# Changing a minibinder against an EthD domain-containing protein

The target is an EthD domain-containing protein from Gammaproteobacteria.

Target sequence: MLRHQFGGDRAFYSYCFFDSWEQFAEINDSNEPAARASRQLYGDHSDHLVAVTEKNLTKMTPYVLMASYTFGPYLTDNEKRANAKVLFSAFDTAFGGCNMMEHFFGPEQAWYFVCGYDSYADFAKKVKAIGDIHENELADMKLDILEHTDDLMIRVK

Starting binder: SDDDEFITIHLDLDKEDDTMDVEAWLSVESEEELEEYLPLVRPNMVEVMRNLLDNPKIQVVSESIEEDDNDYLIRMLLKKIN

Co-folded model of the target and the binder:
């Protein structure tokens, strides 16, 4: 539910900081888990294995949203991936093009949606649009979201 | 430039009563970069909340900055004023 994206019962201060948008793109170029695992052997920069599964973000914007989601532990990998795609479609529609990335770290999977926006007023409108899509199209779907966080990024170069 | 740089504002809203806790993480390469970006981060943290909550009046109740080398954690406790 979108209303919970702005609050949590616990404030965990744990982020992967991104130095540049190009660093995201370089991580996104590998589609094979085995290839990403071998990159971990070359250094610590591959602590987080990421695969790009959707690439619809084409516009360079002054602000970037990175939303993250995990799903319930009793879903299969295919069920989690299907739910992530459904949830992504709402972001992709509302923001007019987003990227989706799948992150593996040990037994845990996370999905990241990377979307651009032009101002915080634009962001607020697009978040409301996601809420409308969820209510109208996704309300009957059981997504089983376990954790959700949002990172709002300001492009400075 | 091929390299984009970002300042990250993490939204971890603990929406109890009229207060909200907002965090921002800033990683810089120098003190000049900190002085350039820090004044940008603080107003943006407030503007994000104002726009998301459709609340024209928000008070910054408290603010803290924690330093670890070139990493800065800015926290704000915000309160709705009605």

All structures and binding effects here are computed predictions that only experiments could confirm.

## Round 1: E5Y

Binder Glu5, in a loop, makes a backbone hydrogen bond with target Val156 and rests against Lys157. What happens with tyrosine here?

Result: The change is predicted to leave the complex about as stable, and is not kept. Tyr5 retains the backbone bond and leans on Val156 instead of Lys157, while the binder shifts and its Leu52 leaves target Ala124. The backbone bond may matter more than the side chain.

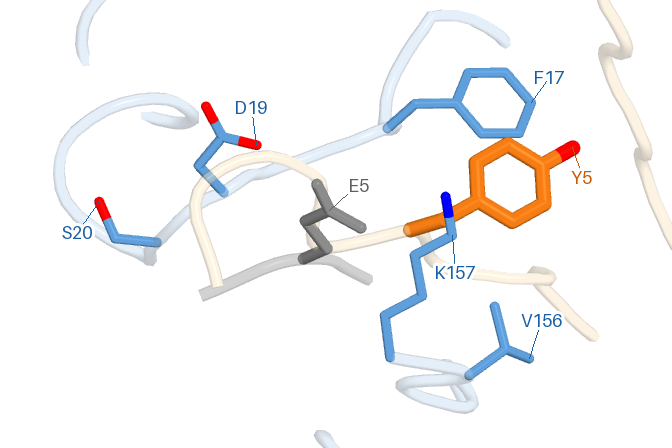
E5Y near target Val156 and Lys157, with the old side chain gray, the new one orange and target residues blue. These views use one predicted model apiece and draw its polar contacts as dashes; the description keeps to bonds found in a majority of the models.

## Round 2: D4W and L13F

Binder Asp4, in the same loop, forms a salt bridge with target Arg155; Leu13, in the first strand, has no lasting target contact. How do tryptophan and phenylalanine fare?

Result: The pair is predicted to destabilize the complex and is dropped. The binder cannot be placed reliably. Losing the negative charge opposite Arg155 is a plausible cause, but Phe13 may contribute.

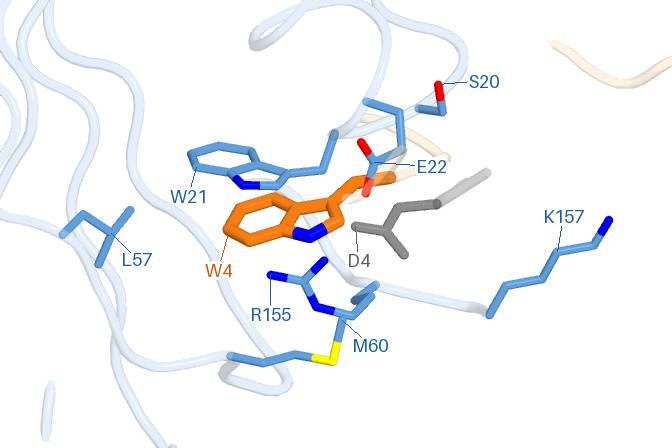
D4W laid onto the earlier pose, near target Arg155 and Lys157.

## Round 3: D12E and L52R

Binder Asp12, in the first strand, makes no consistent target contact, while Leu52, in the first helix, lies against target Phe123 and Ala124. What do glutamate and arginine do?

Result: Together they are predicted to destabilize the complex, and neither is kept. The binding arrangement is uncertain. A charged arginine probably suits this nonpolar patch poorly, though its effect is not isolated.

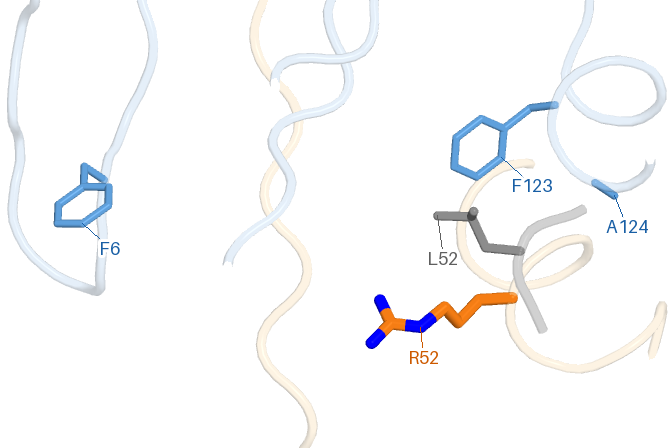
L52R with target Phe6, Phe123 and Ala124.

## Round 4: D2E and D4M

Binder loop residue Asp2 has no regular target partner, and Asp4 pairs with target Arg155. What follows from glutamate at 2 and methionine at 4?

Result: These changes are predicted to destabilize the complex and are discarded. No dependable pose emerges. As in round 2, the salt bridge can no longer form, making position 4 the likelier cause.

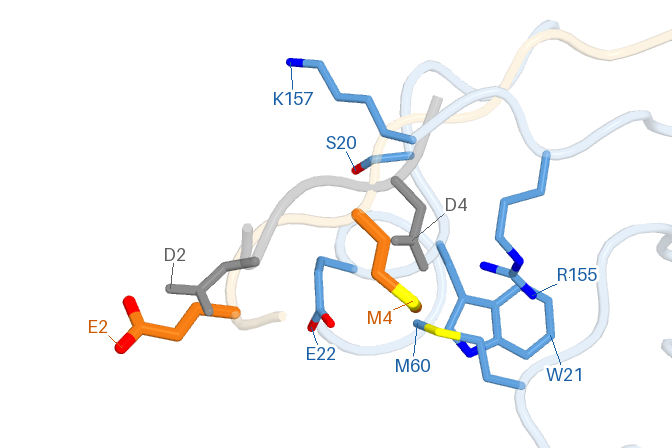
D4M and D2E laid onto the earlier pose, near target Arg155 and Lys157.

## Round 5: N44V

Binder Asn44, in the first helix, hydrogen-bonds to target Tyr120 and touches both it and Ile154. How does valine compare?

Result: Valine is predicted to destabilize the complex, so Asn44 stays. The binder's position is unresolved. Valine's side chain cannot hydrogen-bond and branches close to the backbone, and either feature could be unwelcome here.

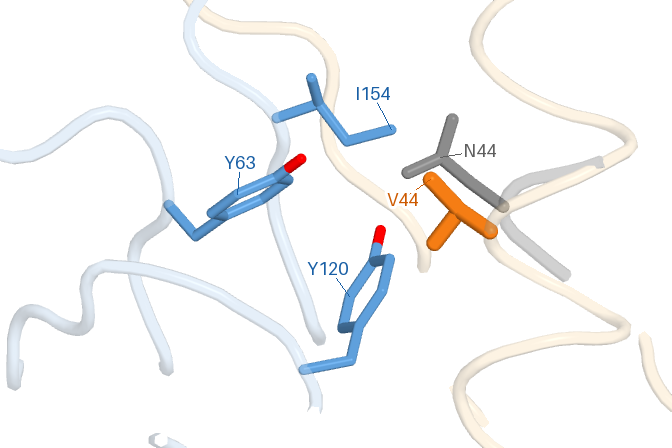
N44V laid onto the earlier pose, near target Tyr120 and Ile154.

## Round 6: D12K

Binder Asp12 has no stable partner on the target. What does reversing its charge with lysine do?

Result: Predicted stability is essentially unchanged, and Asp12 remains. The binder moves, but Lys12 finds no lasting contact either, which probably explains the tolerance.

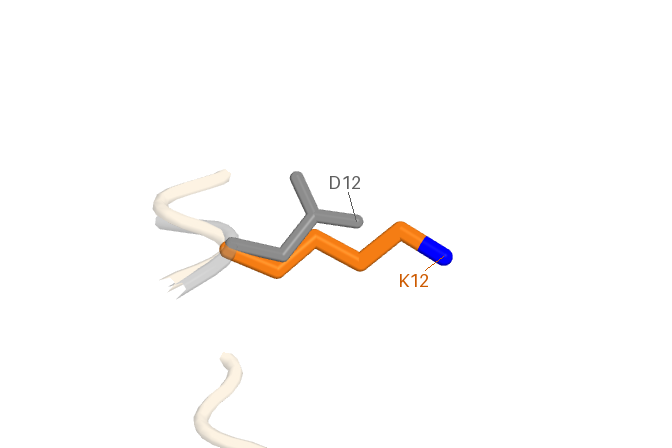
D12K with the old binder laid onto the new pose and no target residue close enough to draw.

## Round 7: I7Y

Binder Ile7, in the first strand, shares a backbone hydrogen bond with target Ile154 and nestles against Ile154 and Val156. What is the effect of tyrosine?

Result: The change is predicted to destabilize the complex and is set aside. There is no trustworthy pose to inspect, but a large ring may crowd these aliphatic neighbors and disturb the strand pairing.

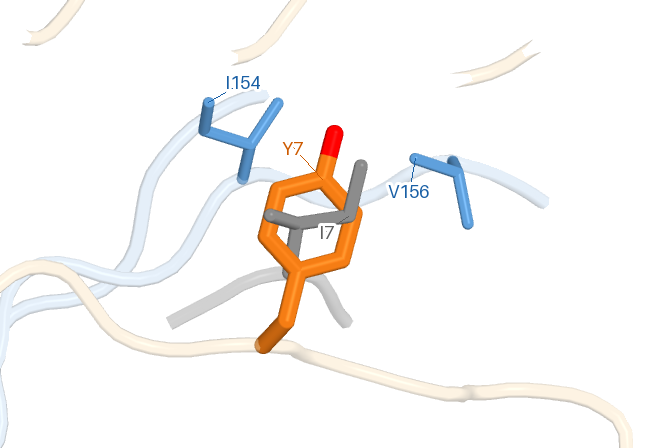
I7Y laid onto the earlier pose, beside target Ile154 and Val156.

## Round 8: L40M and N44I

In the binder's first helix, Leu40 grazes target Ile154 and Val156, while Asn44 contacts Tyr120 and Ile154. How do methionine and isoleucine perform?

Result: This combination is predicted to destabilize the complex and is not carried forward. Its placement is unreliable. Isoleucine is branched and nonpolar like the valine of round 5, which points to position 44 without clearing Met40.

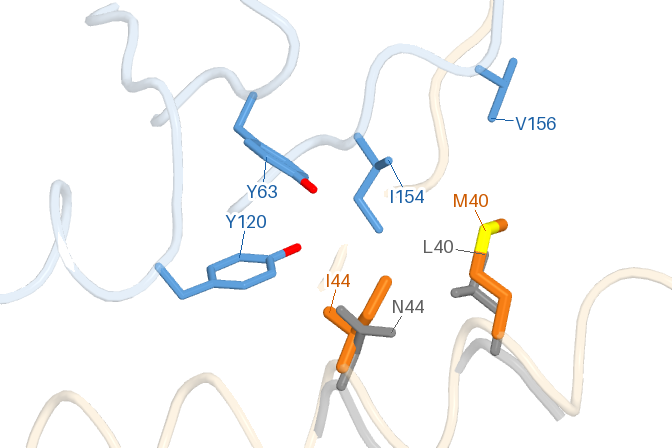
N44I and L40M with target Tyr120, Ile154 and Val156.

## Round 9: N44S and D71N

Binder Asn44 hydrogen-bonds to target Tyr120 and touches Ile154; Asp71, in the fourth strand, has no persistent target contact. What about serine at 44 and asparagine at 71?

Result: The pair is predicted to stabilize the complex, giving a new best design so far. Ser44 touches Tyr120 without the hydrogen bond, and Asn71 brushes target Phe6 and Phe12. The binder shifts, settling its Leu40 against target Ile154. A smaller residue at 44 may let the helix sit better, but this round cannot divide the credit.

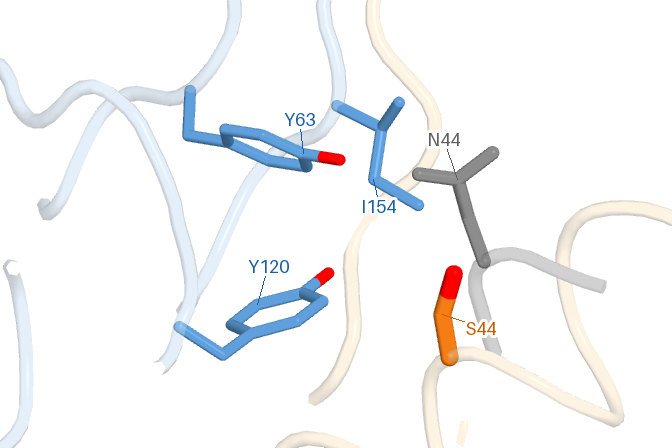
N44S with target Tyr63, Tyr120 and Ile154.

## Round 10: L11Y

Binder Leu11, in the first strand, makes a backbone hydrogen bond with target Asp150 and lies against Asp150 and Leu152. What does tyrosine do here?

Result: Tyrosine is predicted to stabilize the complex and joins the best design so far. It hydrogen-bonds to Asp150 and still touches both residues, while binder Trp25 gains contact with target Arg10. A ring with a polar tip plausibly suits this partly nonpolar, partly charged surface.

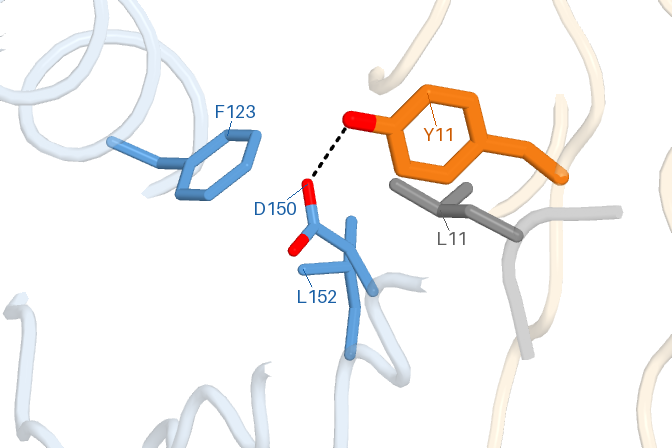
L11Y with target Phe123, Asp150 and Leu152.

## Round 11: F6P and I7L

In the binder's first strand, Phe6 covers target Val64, Met153 and Arg155, while Ile7 bonds to the backbone of Ile154 and touches Val156. How do proline and leucine compare?

Result: The changes are predicted to destabilize the complex severely, and both are dropped. No credible pose is found. Proline removes the aromatic ring and a backbone hydrogen-bond donor, so it probably disrupts the strand. Leucine, which favors strands less than isoleucine does, may add to the damage.

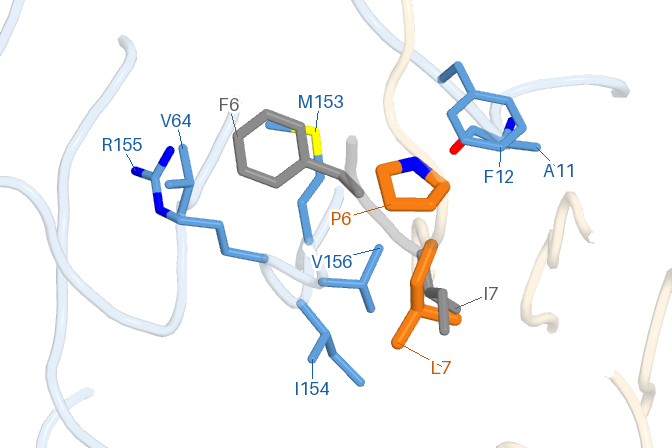
F6P and I7L laid onto the earlier pose, near target Val64, Met153, Ile154, Arg155 and Val156.

## Round 12: D4N and L40F

Binder Asp4 forms its salt bridge with target Arg155, and Leu40 now only skims Ile154. What happens with asparagine and phenylalanine?

Result: Together they are predicted to destabilize the complex, so neither stays. In a shifted pose, Asn4 hydrogen-bonds to Arg155 and Phe40 presses against Ile154. A neutral bond may be a poor substitute for the charge pair, or the ring may be too bulky.

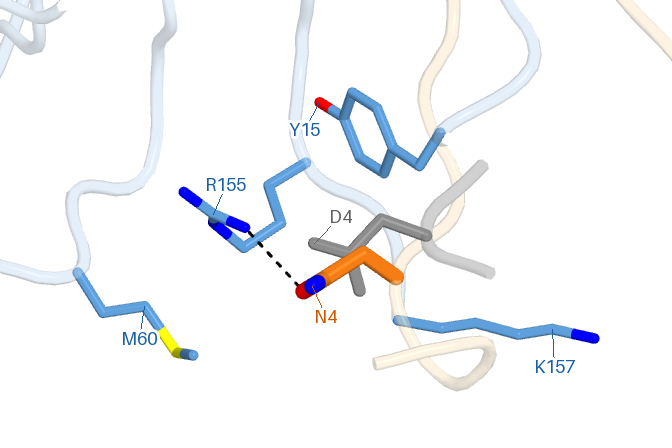
D4N with target Arg155 and Lys157.

## Round 13: H10R

Binder His10, in the first strand, touches target Thr149 and hydrogen-bonds to Asp151. What does arginine change?

Result: Arginine is predicted to stabilize the complex and becomes part of the best design so far. It forms a salt bridge with Asp151. As the binder moves, its Ile9 loses packing against target Leu152, and its Ser27 leaves target Phe12. The new charge pair apparently outweighs those losses.

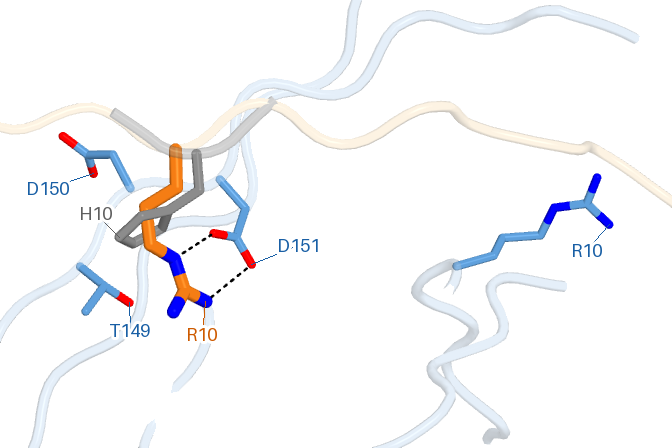
H10R with target Thr149, Asp150 and Asp151.

## Round 14: E5Q

Binder Glu5 bonds to the backbone of target Val156, touches Val156 and Lys157, and now forms a salt bridge with Lys157. How does neutral glutamine fare?

Result: The complex is predicted to be about equally stable, and Glu5 is retained. The binder shifts, and Gln5 keeps the Val156 contacts but loses Lys157. As with tyrosine in round 1, the side chain's link to Lys157 seems dispensable.

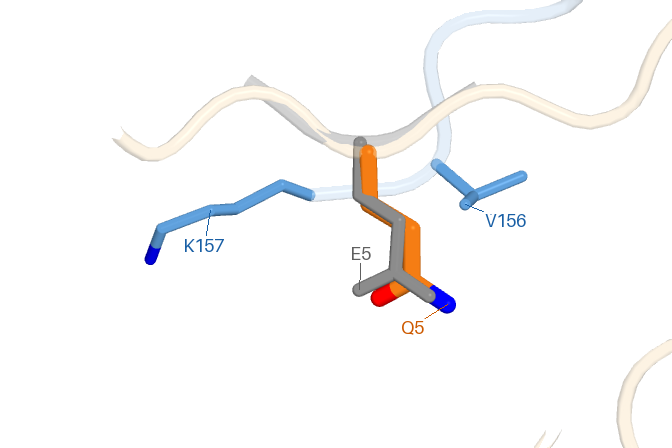
E5Q near target Val156 and Lys157, with the old binder laid onto the new pose.

## Round 15: S44N

Binder Ser44 rests against target Tyr120. What happens when asparagine returns on its own?

Result: The reversal is predicted to destabilize the complex, so serine stays. Asn44 regains its Tyr120 hydrogen bond and Ile154 contact, and binder Ile7 also touches Ile154. These extra contacts do not explain the outcome. Still, serine is favored here in isolation, and small size would account for its advantage over asparagine, valine and isoleucine alike.

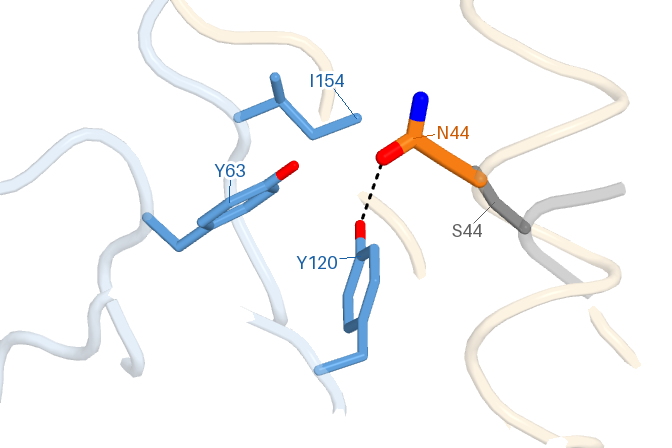
S44N with target Tyr63, Tyr120 and Ile154.

## Round 16: D4E

Binder Asp4 pairs with target Arg155. What is the effect of the longer glutamate?

Result: No clear change in stability is predicted, and Asp4 remains. Glu4 preserves the salt bridge in a shifted pose. Alongside rounds 2, 4 and 12, this suggests that charge matters more than length.

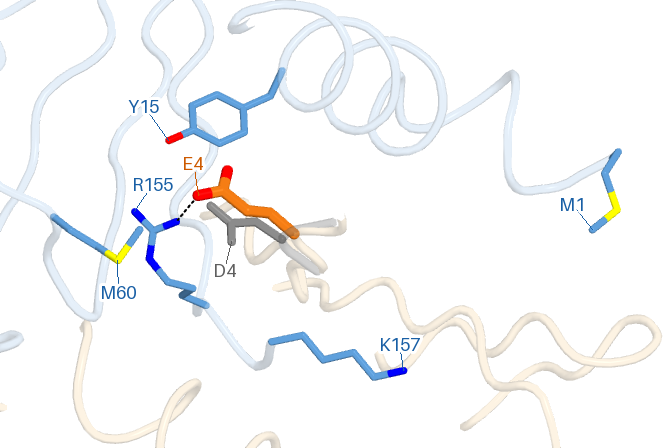
D4E with target Arg155 and Lys157.

## Round 17: L26F and L40I

Binder Leu26, in the second strand, has no consistent target contact, and Leu40 lightly touches target Ile154 and Val156. What do phenylalanine and isoleucine bring?

Result: The pair is predicted to stabilize the complex, and both enter the best design so far. Phe26 grazes target Phe12, and Ile40 sits against Ile154. With the binder repositioned, its Ile7 meets target Ile154 and its Leu73 meets target Arg10. Snugger packing around Ile154 may be responsible, though neither change is tested alone.

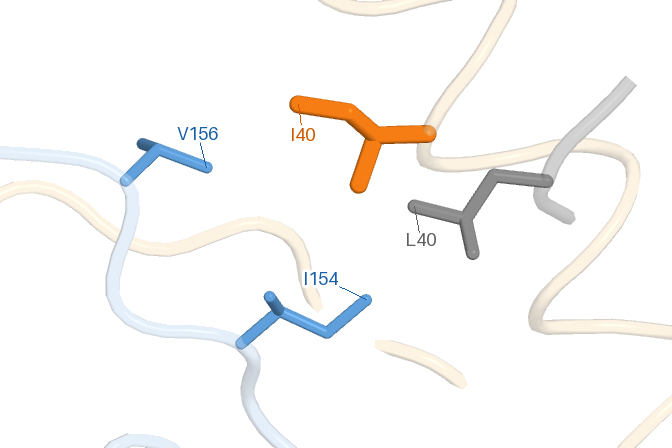
L40I with target Ile154 and Val156.

## Round 18: D2N

Binder Asp2 still has no regular target partner. What does asparagine do?

Result: The change is predicted to neither stabilize nor destabilize the complex appreciably, and is not kept. Asn2 also lacks a lasting contact, so this position probably contributes little.

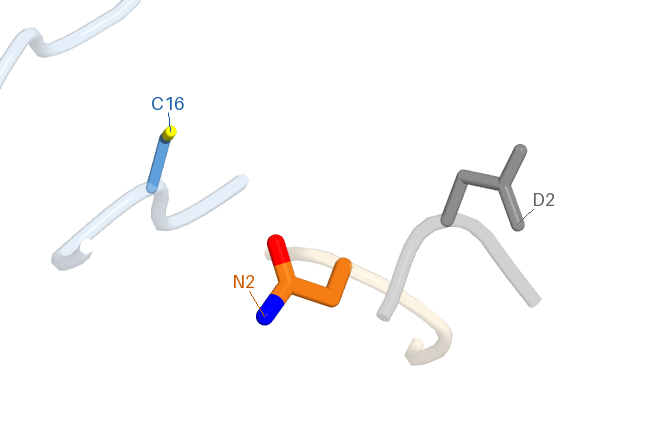
D2N near target Cys16, with the old binder laid onto the new pose.

## The final design

The overall best design comes from round 17 and carries H10R, L11Y, L26F, L40I, N44S and D71N. It is predicted to form a far more stable complex than the starting binder, with a confidently modelled interface.

Final sequence: SDDDEFITIRYDLDKEDDTMDVEAWFSVESEEELEEYLPIVRPSMVEVMRNLLDNPKIQVVSESIEEDDNNYLIRMLLKKIN

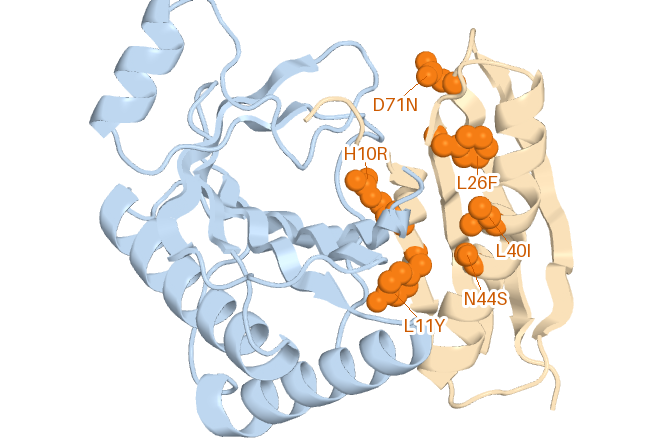
The whole final complex, with the target pale blue, the binder pale orange and side chains that differ from the start as orange spheres.

## What this target wants from a binder

The predictions favor a binder strand paired with the target's strand, with backbone bonds from binder positions 5, 7 and 9 to target Val156, Ile154 and Leu152. Along it, they favor keeping Phe6 over target Val64 and Met153, Ile7 against Ile154 and Val156, and Tyr11 against Leu152 and, in the final model, Phe123. Opposite charges suit the flanks: an acid at binder position 4 for target Arg155, and arginine at 10 for target Asp151.

On the binder's helix, the predictions favor small serine at 44 beside target Tyr120. The best design also has nonpolar Ile40, Val48 and Leu52 facing target Ile154, Leu152 and Phe123, respectively. Support for Ile40, Phe26 and Asn71 comes only from paired changes. Binder positions 2, 5 and 12 tolerate the single substitutions tried.

The predictions argue against tyrosine at binder position 7 and valine or asparagine at 44. Paired changes also caution against proline at 6, arginine at 52 and removing the charge at 4. An extra hydrogen bond, as Asn44 shows, need not improve predicted binding.